Substitutions in a nanobody directed at a Bacteroidota Impact protein

The target is an Impact N-terminal domain-containing protein from Bacteroidota.

Target sequence: MAEPDTYRTIQQRSDGVFRDRGSKFMAFAYPVYTTDEIKNILEELRKEYHDARHHCYAYRLGAAKEIFRANDDGEPPGSAGNPILGQIRSNDLSNILIVVVRYFGGTQLGVKGLIKAYRSAAANAILDATIITAAEQDLIEINFPYSMMNQVMTIIRDERMKIREQDFTETCRIRAFVRKSRTDKVLSRLSFPEETSARRLKWD

Starting nanobody, numbered sequentially along its chain: QVQLQESGGGLVQAGGSLRLSCVASGRISDNPVDVWFRQAPGKERKFVAAIYGDKTVYAESVKGRFTISRDNAKNTVHLQMNSLKPEDTAVYYCHSFDLDTLESYWGKGTQVTVSS

A model of the two together, with the target as the first chain:
Amino acid sequence: MAEPDTYRTIQQRSDGVFRDRGSKFMAFAYPVYTTDEIKNILEELRKEYHDARHHCYAYRLGAAKEIFRANDDGEPPGSAGNPILGQIRSNDLSNILIVVVRYFGGTQLGVKGLIKAYRSAAANAILDATIITAAEQDLIEINFPYSMMNQVMTIIRDERMKIREQDFTETCRIRAFVRKSRTDKVLSRLSFPEETSARRLKWD
Amino acid sequence: QVQLQESGGGLVQAGGSLRLSCVASGRISDNPVDVWFRQAPGKERKFVAAIYGDKTVYAESVKGRFTISRDNAKNTVHLQMNSLKPEDTAVYYCHSFDLDTLESYWGKGTQVTVSS
């Protein structure tokens, strides 16, 4: 059914709100691919909502779902980040960050109330989202002579690779994205014929 | 259905000039890579020159002697060959690659013979 390099995620940013006893919980869900992206989003939200004391969040990255974090940002331990992460997990999502900003409404909610509010705000942001299935990609570099152009481009088309850049000098160089589950087979195809070489790049 | 047709080949004495043309017909790419290759008898096909966008590229053996150009109004690629040498004798092929569809097209070739 699902291939090992695929995962469910959201297509675009989505938002949700939950209110309880005057307090407002504003949730923002983002598709994300790296921890650097996450840091930038958190910085922007802290600037935009600088008057809120709590910018709680959770995220999960990768098709293997092994990279995740929950952060309470000054709320009682386990009362914010874990409920948000719970919604990511229960909806089987990855490559997603959810941030919940809280404005206090004058009435304390207690730990159980906070858990419910953070869970509900995150759930509302997910309900607003368009959920898609995506695949992890590798970036590969292909070097080949002009005489091999047709063979290389046929492989690129067959594998539905997305060309990132090309540089045609006396020889040809192409850098393209390929599905992670297909990378080894594609590299093998591109190693034949002899004058063509291809390798996985560390991209950033 | 892109069709490529080469013309302008023939017999010429060393030191002479020829101008090859490659006319494309049918649905034409807005984003082509156009290439001239040549193949001497018993030898592998070798790169001569390429044009894409406003960039031109030449094999070392022809730099300064050959010029590739494109006439977009006529969908024609030219190879101006000057100071021809006997080692330039080959069948010359044009090749056009569409960077948008990833389709590749070849002409049937035109013979160039340079006598001493």
């Amino acid at each position: 059914m699902a291939e090992p390099d695929t995962y469910r995620t959201i297509q675009q940013r989505s938002d949700g709100v939950f209110r309880d006893r005057g307090s407002k919980f504003m949730a923002f869900a983002y598709p994300v691919y790296t921890t650097d992206e996450i840091k930038n989003i958190l910085e922007e939200l802290r600037k935009e909502y600088h008057d809120a004391r709590h910018h709680c969040y959770a995220y999960r990255l990768g098709a293997a779902k092994e990279i995740f974090r929950a952060n309470d940002d000054g709320e009682p331990p386990g009362s914010a980040g874990n409920p948000i992460l719970g919604q990511i997990r229960s909806n089987d999502l990855s490559n997603i960050l959810i941030v919940v900003v809280r404005y206090f409404g004058g009435t304390q909610l207690g730990v159980k109330g906070l858990i419910k509010a953070y869970r509900s705000a995150a759930a509302n942001a997910i309900l607003d989202a368009t959920i898609i299935t995506a695949a992890e990609q590798d970036l590969i570099e292909i070097n080949f002579p002009y005489s091999m152009m047709n063979q290389v481009m046929t492989i690129i088309r067959d594998e539905r690779m997305k060309i990132r850049e090309q540089d045609f000098t006396e020889t040809c160089r192409i850098r393209a994205f390929v599905r992670k589950s297909r990378t080894d087979k594609v590299l093998s195809r591109l190693s034949f014929p002899e004058e063509t070489s291809a390798r996985r790049l560390k991209w950033d | 259905q892109v069709q490529l047709q080469e013309s302008g080949g023939g017999l010429v004495q060393a030191g002479g000039s020829l101008r090859l043309s490659c006319v494309a017909s049918g649905r034409i790419s807005d984003n082509p890579v156009d290439v001239w290759f040549r193949q001497a008898p018993g030898k592998e096909r070798k790169f001569v020159a390429a044009i894409y966008g406003d960039k031109t590229v030449y094999a070392e053996s022809v730099k300064g002697r050959f010029t590739i150009s494109r006439d977009n109004a006529k969908n024609t690629v030219h190879l101006q060959m000057n100071s021809l040498k006997p080692e330039d004798t080959a069948v010359y092929y044009c090749h056009s690659f569409d960077l948008d569809t990833l389709e590749s097209y070849w002409g049937k070739g035109t013979q160039v013979t340079v006598s001493s």

Every structure and binding outcome here comes from computation, and none has been measured.

1. The first candidate has serine in place of Tyr52 in the nanobody's CDR2, with lysine in place of Leu99 and arginine in place of Leu102 in CDR3. In the starting design, its parent, Tyr52 and Leu99 rest against target Phe168, Tyr52 also hydrogen-bonding to its backbone, while Leu102 meets target Ile156 and Arg157. The candidate is predicted to bind far more weakly and is discarded. No reliable binding arrangement emerges, plausibly because small or charged side chains cannot cover these largely nonpolar surfaces.

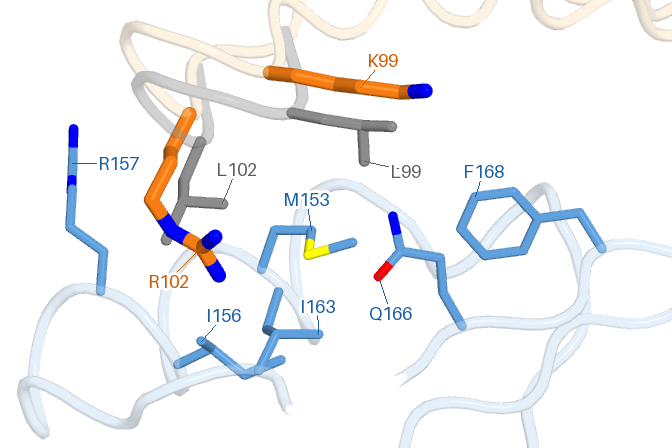
Arginine at 102 and lysine at 99, overlaid on the parent's pose near target Ile156, Arg157 and Phe168, with old side chains gray, new ones orange and target residues blue. Throughout, dashed lines are the polar contacts of just the one model drawn; a bond that most other predictions lack is treated as absent in the text.

2. Leucine in place of Val33 in CDR1 accompanies alanine in place of Val57 in CDR2. Val33 touches target Phe168, and Val57 touches the target loop residues Thr169 and Glu170. This candidate comes out ahead in the prediction and becomes the parent. Leu33 reaches target Met149 as well as Phe168, while Ala57 keeps only Thr169. Fuller hydrophobic packing or less nonpolar bulk beside a glutamate could each explain the gain.

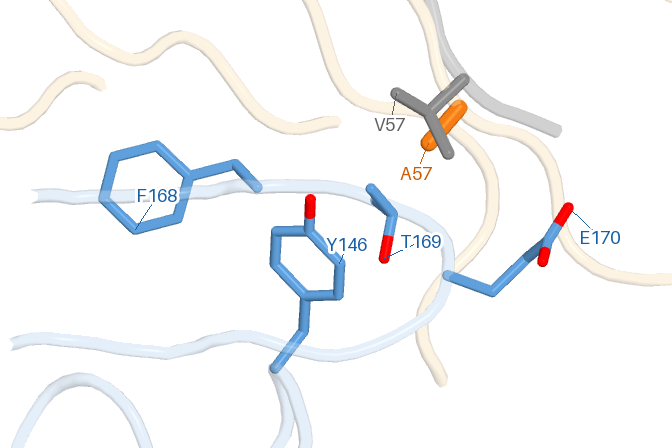
Alanine in place of Val57, near target Thr169 and Glu170.

3. Phenylalanine in place of Tyr52 is paired with glycine in place of Ser104 in CDR3. Tyr52 now lies against target Gln166 and Phe168 and hydrogen-bonds to the former, while Ser104 grazes target Asn150. The pair is predicted to boost binding and is carried forward. Phe52 keeps the packing without the hydrogen bond, and Gly104 makes no lasting contact. The hydroxyl appears dispensable, but the contacts do not explain the improvement.

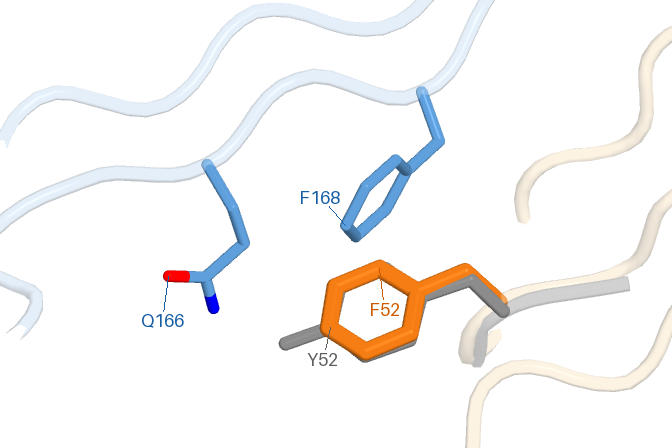
Phenylalanine in place of Tyr52, beside target Gln166 and Phe168.

4. This candidate carries valine in place of Phe52, which contacts target Gln166 and Phe168, and leucine in place of Phe97, a CDR3 residue resting on Met153 of a target helix. It is about level with the parent in the prediction and is not adopted. Val52 retains only Phe168, whereas Leu97 touches target Met149 and Met153. Added packing on the helix may offset losses elsewhere, and neither aromatic ring seems essential.

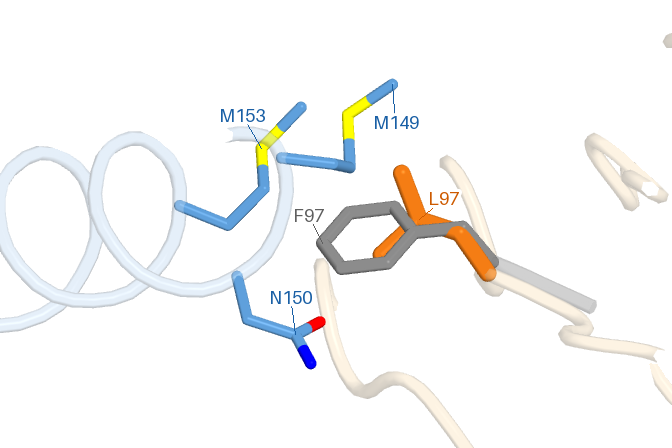
Leucine in place of Phe97, near target Met149 and Met153.

5. Methionine stands in place of Leu33, and tyrosine in place of Phe97. In the parent, Leu33 touches target Tyr146, Met149 and Phe168, and Phe97 touches target Met153. The substitutions are predicted to destabilize the complex greatly, so the parent stays. Tyr97 keeps Met153, but Met33 and nanobody Val35 both lose Tyr146. Poorer packing around that ring, or a hydroxyl in nonpolar surroundings at 97, may be responsible.

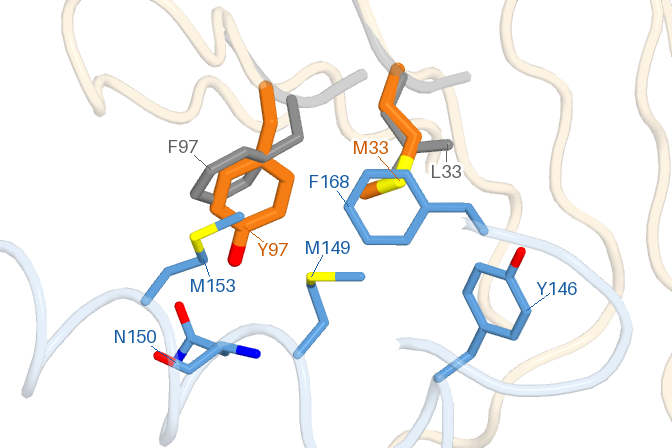
Methionine at 33 and tyrosine at 97, with target Tyr146, Met149, Met153 and Phe168.

6. Tyrosine returns in place of Phe52, against target Gln166 and Phe168, together with arginine in place of Thr101, a CDR3 residue that brushes target Arg157. Predicted binding is essentially unchanged, and the parent is retained. Tyr52 hydrogen-bonds to Gln166 and packs against Phe168, while Arg101 has no persistent partner. The hydrogen bond may merely repay the cost of removing the hydroxyl from water.

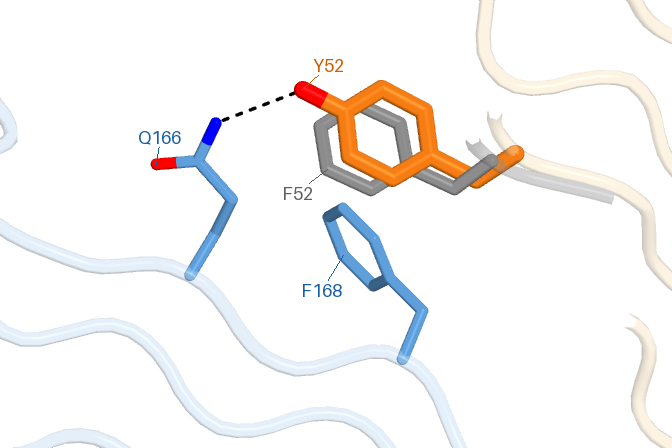
Tyrosine in place of Phe52, beside target Gln166 and Phe168.

7. The substitutions are methionine in place of Ala57, glutamine in place of Phe97 and valine in place of Leu102. On the target, Ala57 touches Thr169, Phe97 touches Met153, and Leu102 touches Ile156 and Arg157, with a backbone hydrogen bond to the latter. The candidate is comparable by the score and is set aside. These contacts all survive, with Met57 adding target Glu170 and Val102 adding Met153, although nanobody Leu33 loses target Tyr146. Valine probably preserves the branched hydrophobic character of leucine.

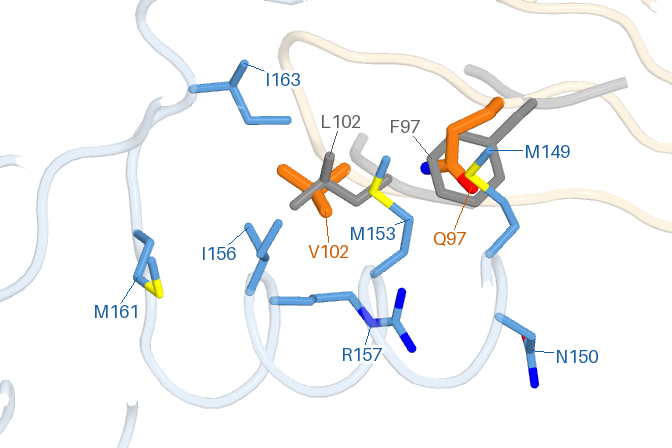
Valine at 102 and glutamine at 97, near target Met153, Ile156 and Arg157.

8. Leucine in place of Ile28 and threonine in place of Pro32, both in CDR1, join alanine in place of Phe97. Of the old residues, only Phe97 steadily engages the target, at Met153. The candidate is predicted to bind more tightly and becomes the parent. Ala97 still touches Met153, and residues 28 and 32 stay clear of the target. The nanobody's framework Phe37 gains target Ser147, while its Leu33 loses target Met149. A smaller residue at 97 may let the surfaces settle together, but a change in CDR1 conformation is also possible.

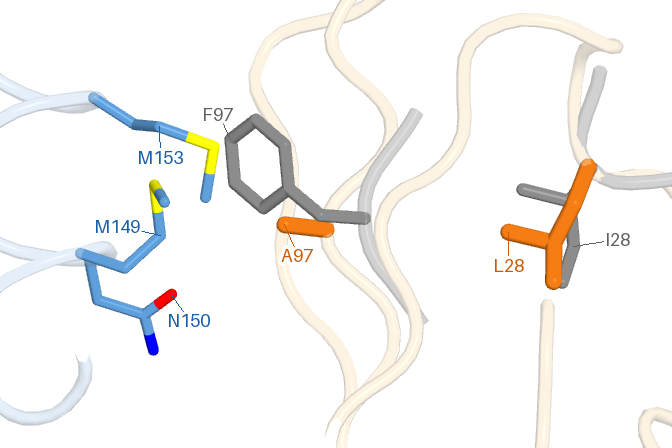
Alanine at 97 and leucine at 28, with target Met149, Asn150 and Met153.

9. Aspartate in place of Val35 in CDR1 comes with leucine in place of Phe52. Val35 lies against target Tyr146, and Phe52 against target Gln166 and Phe168. The prediction hardly shifts, and the parent stands. Asp35 only skims Tyr146 and Leu52 keeps just Phe168, but nanobody Asn31 gains a hydrogen bond to Gln166. That bond and new packing of CDR3 against target Asn150 and Met153 may compensate.

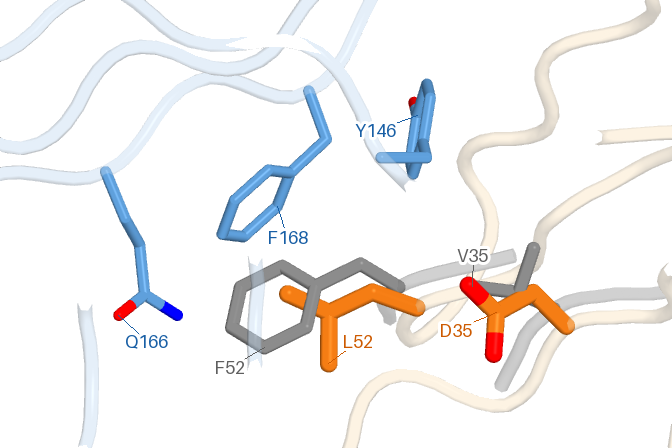
Leucine at 52 and aspartate at 35, with target Tyr146, Gln166 and Phe168.

10. Here glycine is in place of Leu33, which touches target Tyr146 and Phe168, and histidine is in place of Leu102, which touches target Ile156 and Arg157. The candidate falls far behind in the prediction and is dropped. It cannot be placed on the target with confidence. Deleting one hydrophobic side chain and making another more polar probably weakens two parts of the interface at once.

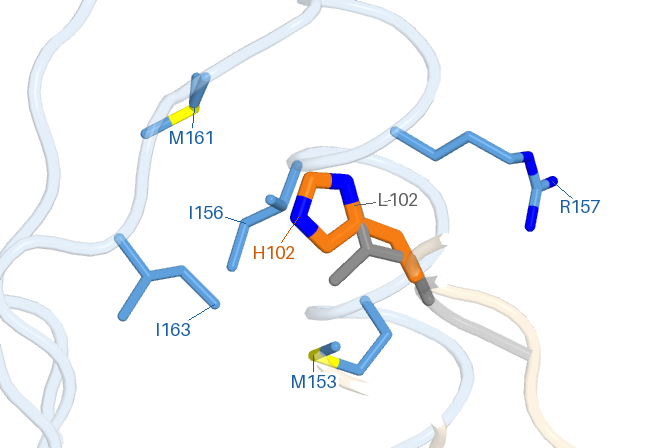
Histidine in place of Leu102, with target Met153, Ile156 and Arg157.

11. Glutamine in place of Leu33 is combined with proline in place of Gly104. Leu33 contacts target Tyr146 and Phe168, while Gly104 now lightly touches target Asn150 and Met153. The result is far inferior by the score, leaving the parent unchanged. No dependable model of the complex is obtained. A polar amide may suit the aromatic patch poorly, and proline may distort the CDR3 backbone.

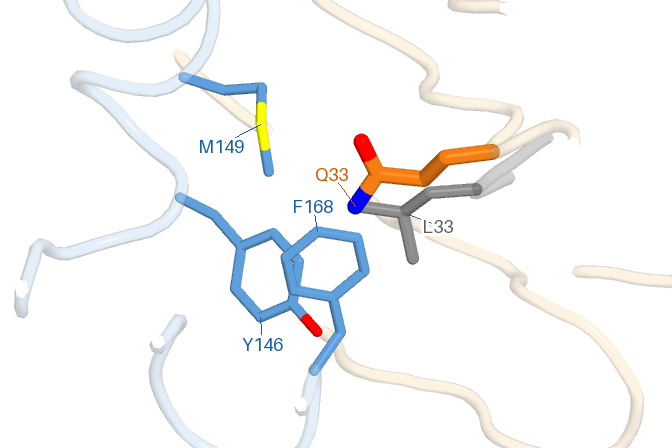
Glutamine in place of Leu33, with target Tyr146, Met149 and Phe168.

12. CDR3 receives threonine in place of Leu99 and glutamine in place of Leu102. Leu99 covers target Gln166 and Phe168, and Leu102 covers target Ile156 and Arg157. The pair is predicted to diminish binding and is not kept. Both new residues retain those partners and add target Met153, and Thr99 hydrogen-bonds to Gln166. However, nanobody Ala97 loses Met153, and framework Phe37 loses target Ser147. Polar groups are likely costlier to bury here than leucines.

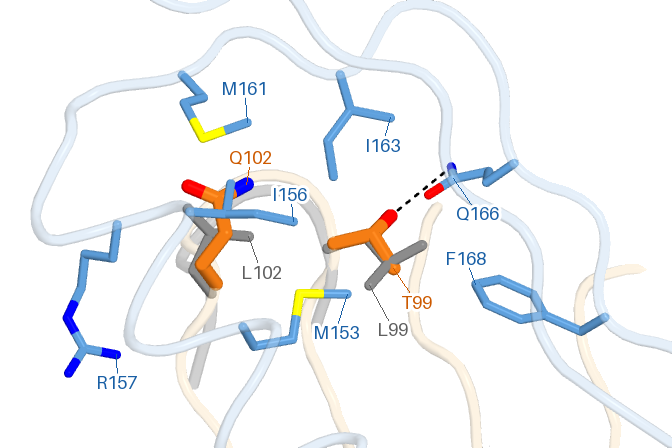
Glutamine at 102 and threonine at 99, near target Ile156, Arg157, Gln166 and Phe168.

13. Phenylalanine is put in place of Leu33, which meets target Tyr146 and Phe168, and isoleucine in place of Gly104, which grazes target Asn150 and Met153. The candidate is predicted to bind much more weakly and is rejected. Phe33 adds target Met149, and Ile104 lies on target Met153 and Thr154, but nanobody Val35 and Phe37 both lose Tyr146. The extra bulk seems to shift the surrounding packing.

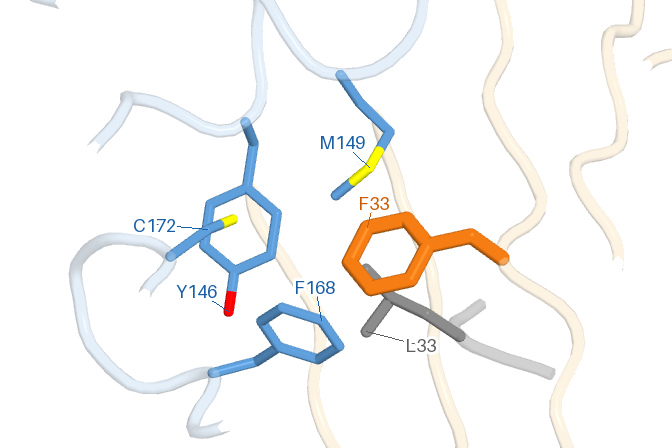
Phenylalanine in place of Leu33, among target Tyr146, Met149 and Phe168.

14. Serine in place of Asp30 in CDR1 accompanies isoleucine in place of Thr101. Asp30 has no regular partner, and Thr101 only brushes target Arg157. The modelled complex is about as stable as before, and the parent remains. Ser30 and Ile101 engage the target as little as their predecessors, suggesting that both positions are peripheral.

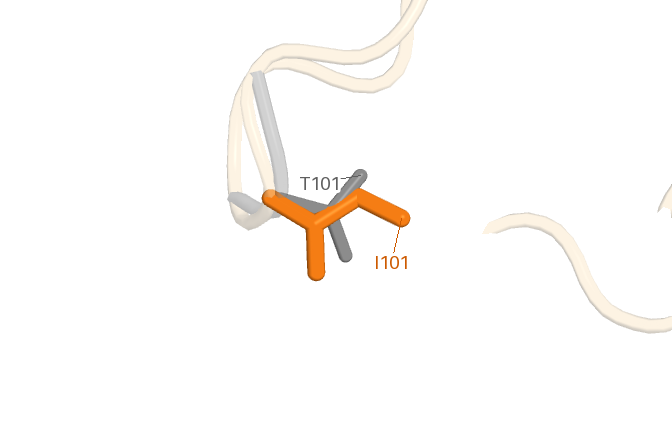
Isoleucine in place of Thr101, with no target residue near enough to draw.

15. This candidate has valine in place of Asn31 in CDR1, tyrosine in place of Leu102 and glutamate in place of Gly104. On the target, Asn31 skims Gln166, Leu102 rests on Ile156 and Arg157, and Gly104 grazes Asn150 and Met153. It comes out behind in the prediction and is not carried forward. Val31 makes no lasting contact, while Tyr102 extends to target Met153 and Ile163 and hydrogen-bonds to the backbone of target Met161. Glu104 lies along the helix and hydrogen-bonds to Asn150, which loses its bond to nanobody His95. That exchange, or partial burial of a charge, may outweigh the added contacts.

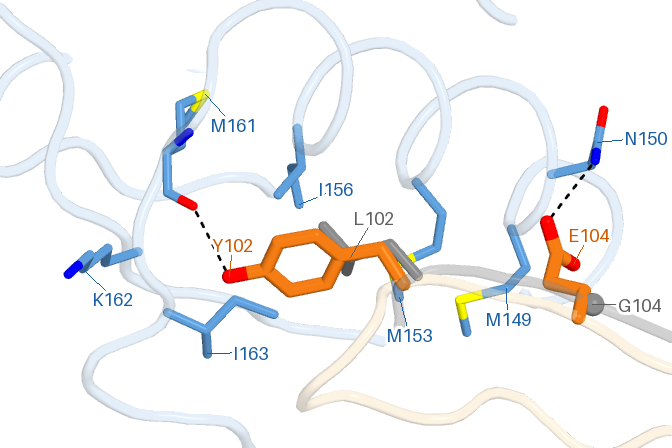
Tyrosine at 102 and glutamate at 104, near target Asn150, Met153, Met161 and Ile163.

16. Arginine in place of Leu99 is paired with methionine in place of Leu102. The first leucine touches target Gln166 and Phe168, the second target Ile156 and Arg157. The substitutions are predicted to destabilize the complex and are discarded. Arg99 hydrogen-bonds to Gln166 but leaves Phe168, and nanobody Phe52 loses Gln166. Met102 adds target Met153 and Ile163, which apparently cannot make up for the packing lost along the strand.

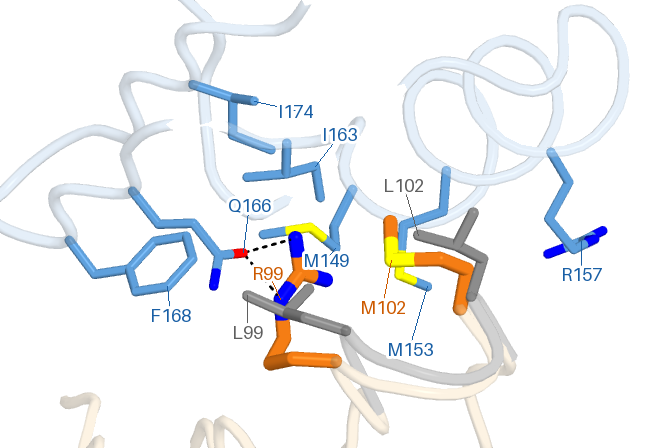
Methionine at 102 and arginine at 99, near target Met153, Ile163, Gln166 and Phe168.

The best design is candidate 8, which accumulates Leu28, Thr32, Leu33, Phe52, Ala57, Ala97 and Gly104. It is predicted to bind far more tightly than the starting nanobody, although its interface is modelled with only moderate confidence.

Final sequence: QVQLQESGGGLVQAGGSLRLSCVASGRLSDNTLDVWFRQAPGKERKFVAAIFGDKTAYAESVKGRFTISRDNAKNTVHLQMNSLKPEDTAVYYCHSADLDTLEGYWGKGTQVTVSS

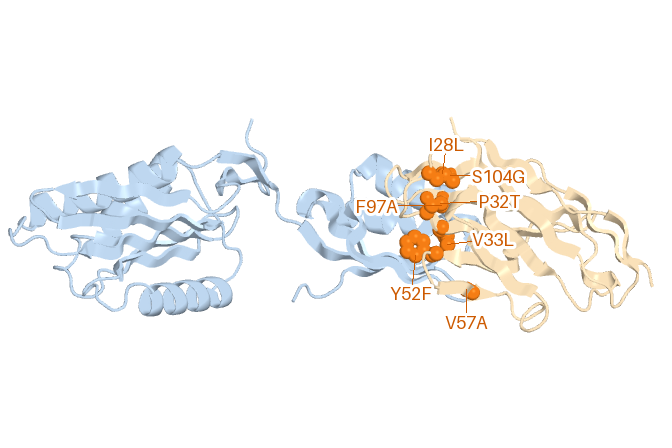
The final complex, with the target pale blue, the nanobody pale orange and side chains that differ from the start as orange spheres.

Against this target, the predictions favor well-fitted hydrophobic cover for Tyr146, Phe168 and the helix bearing Met153, Ile156 and Arg157. Nanobody Leu33 bridges the two aromatic rings, with Val35, Phe37, Phe47 and Ala50 also around the first, and Phe52 and Leu99 on the second. Leucine is the preferred residue at 33 and 99, and a branched aliphatic residue, leucine or valine, suits 102. Position 52 tolerates several aromatic or aliphatic side chains, and small residues suffice at 57, 97 and 104. Polar support in the final model comes from nanobody Lys55 and Lys63, in salt bridges with target Asp167 and Glu170, and from nanobody His95, hydrogen-bonded to target Asn150, though no substitution tests these directly.

The predictions disfavor candidates with glycine, glutamine, methionine or phenylalanine at 33, polar or charged residues at 99 and 102, or proline and larger side chains at 104. Because the substitutions always come in combination, these preferences remain inferences. Overall, preserving the nonpolar fit appears to matter more than adding contacts or hydrogen bonds.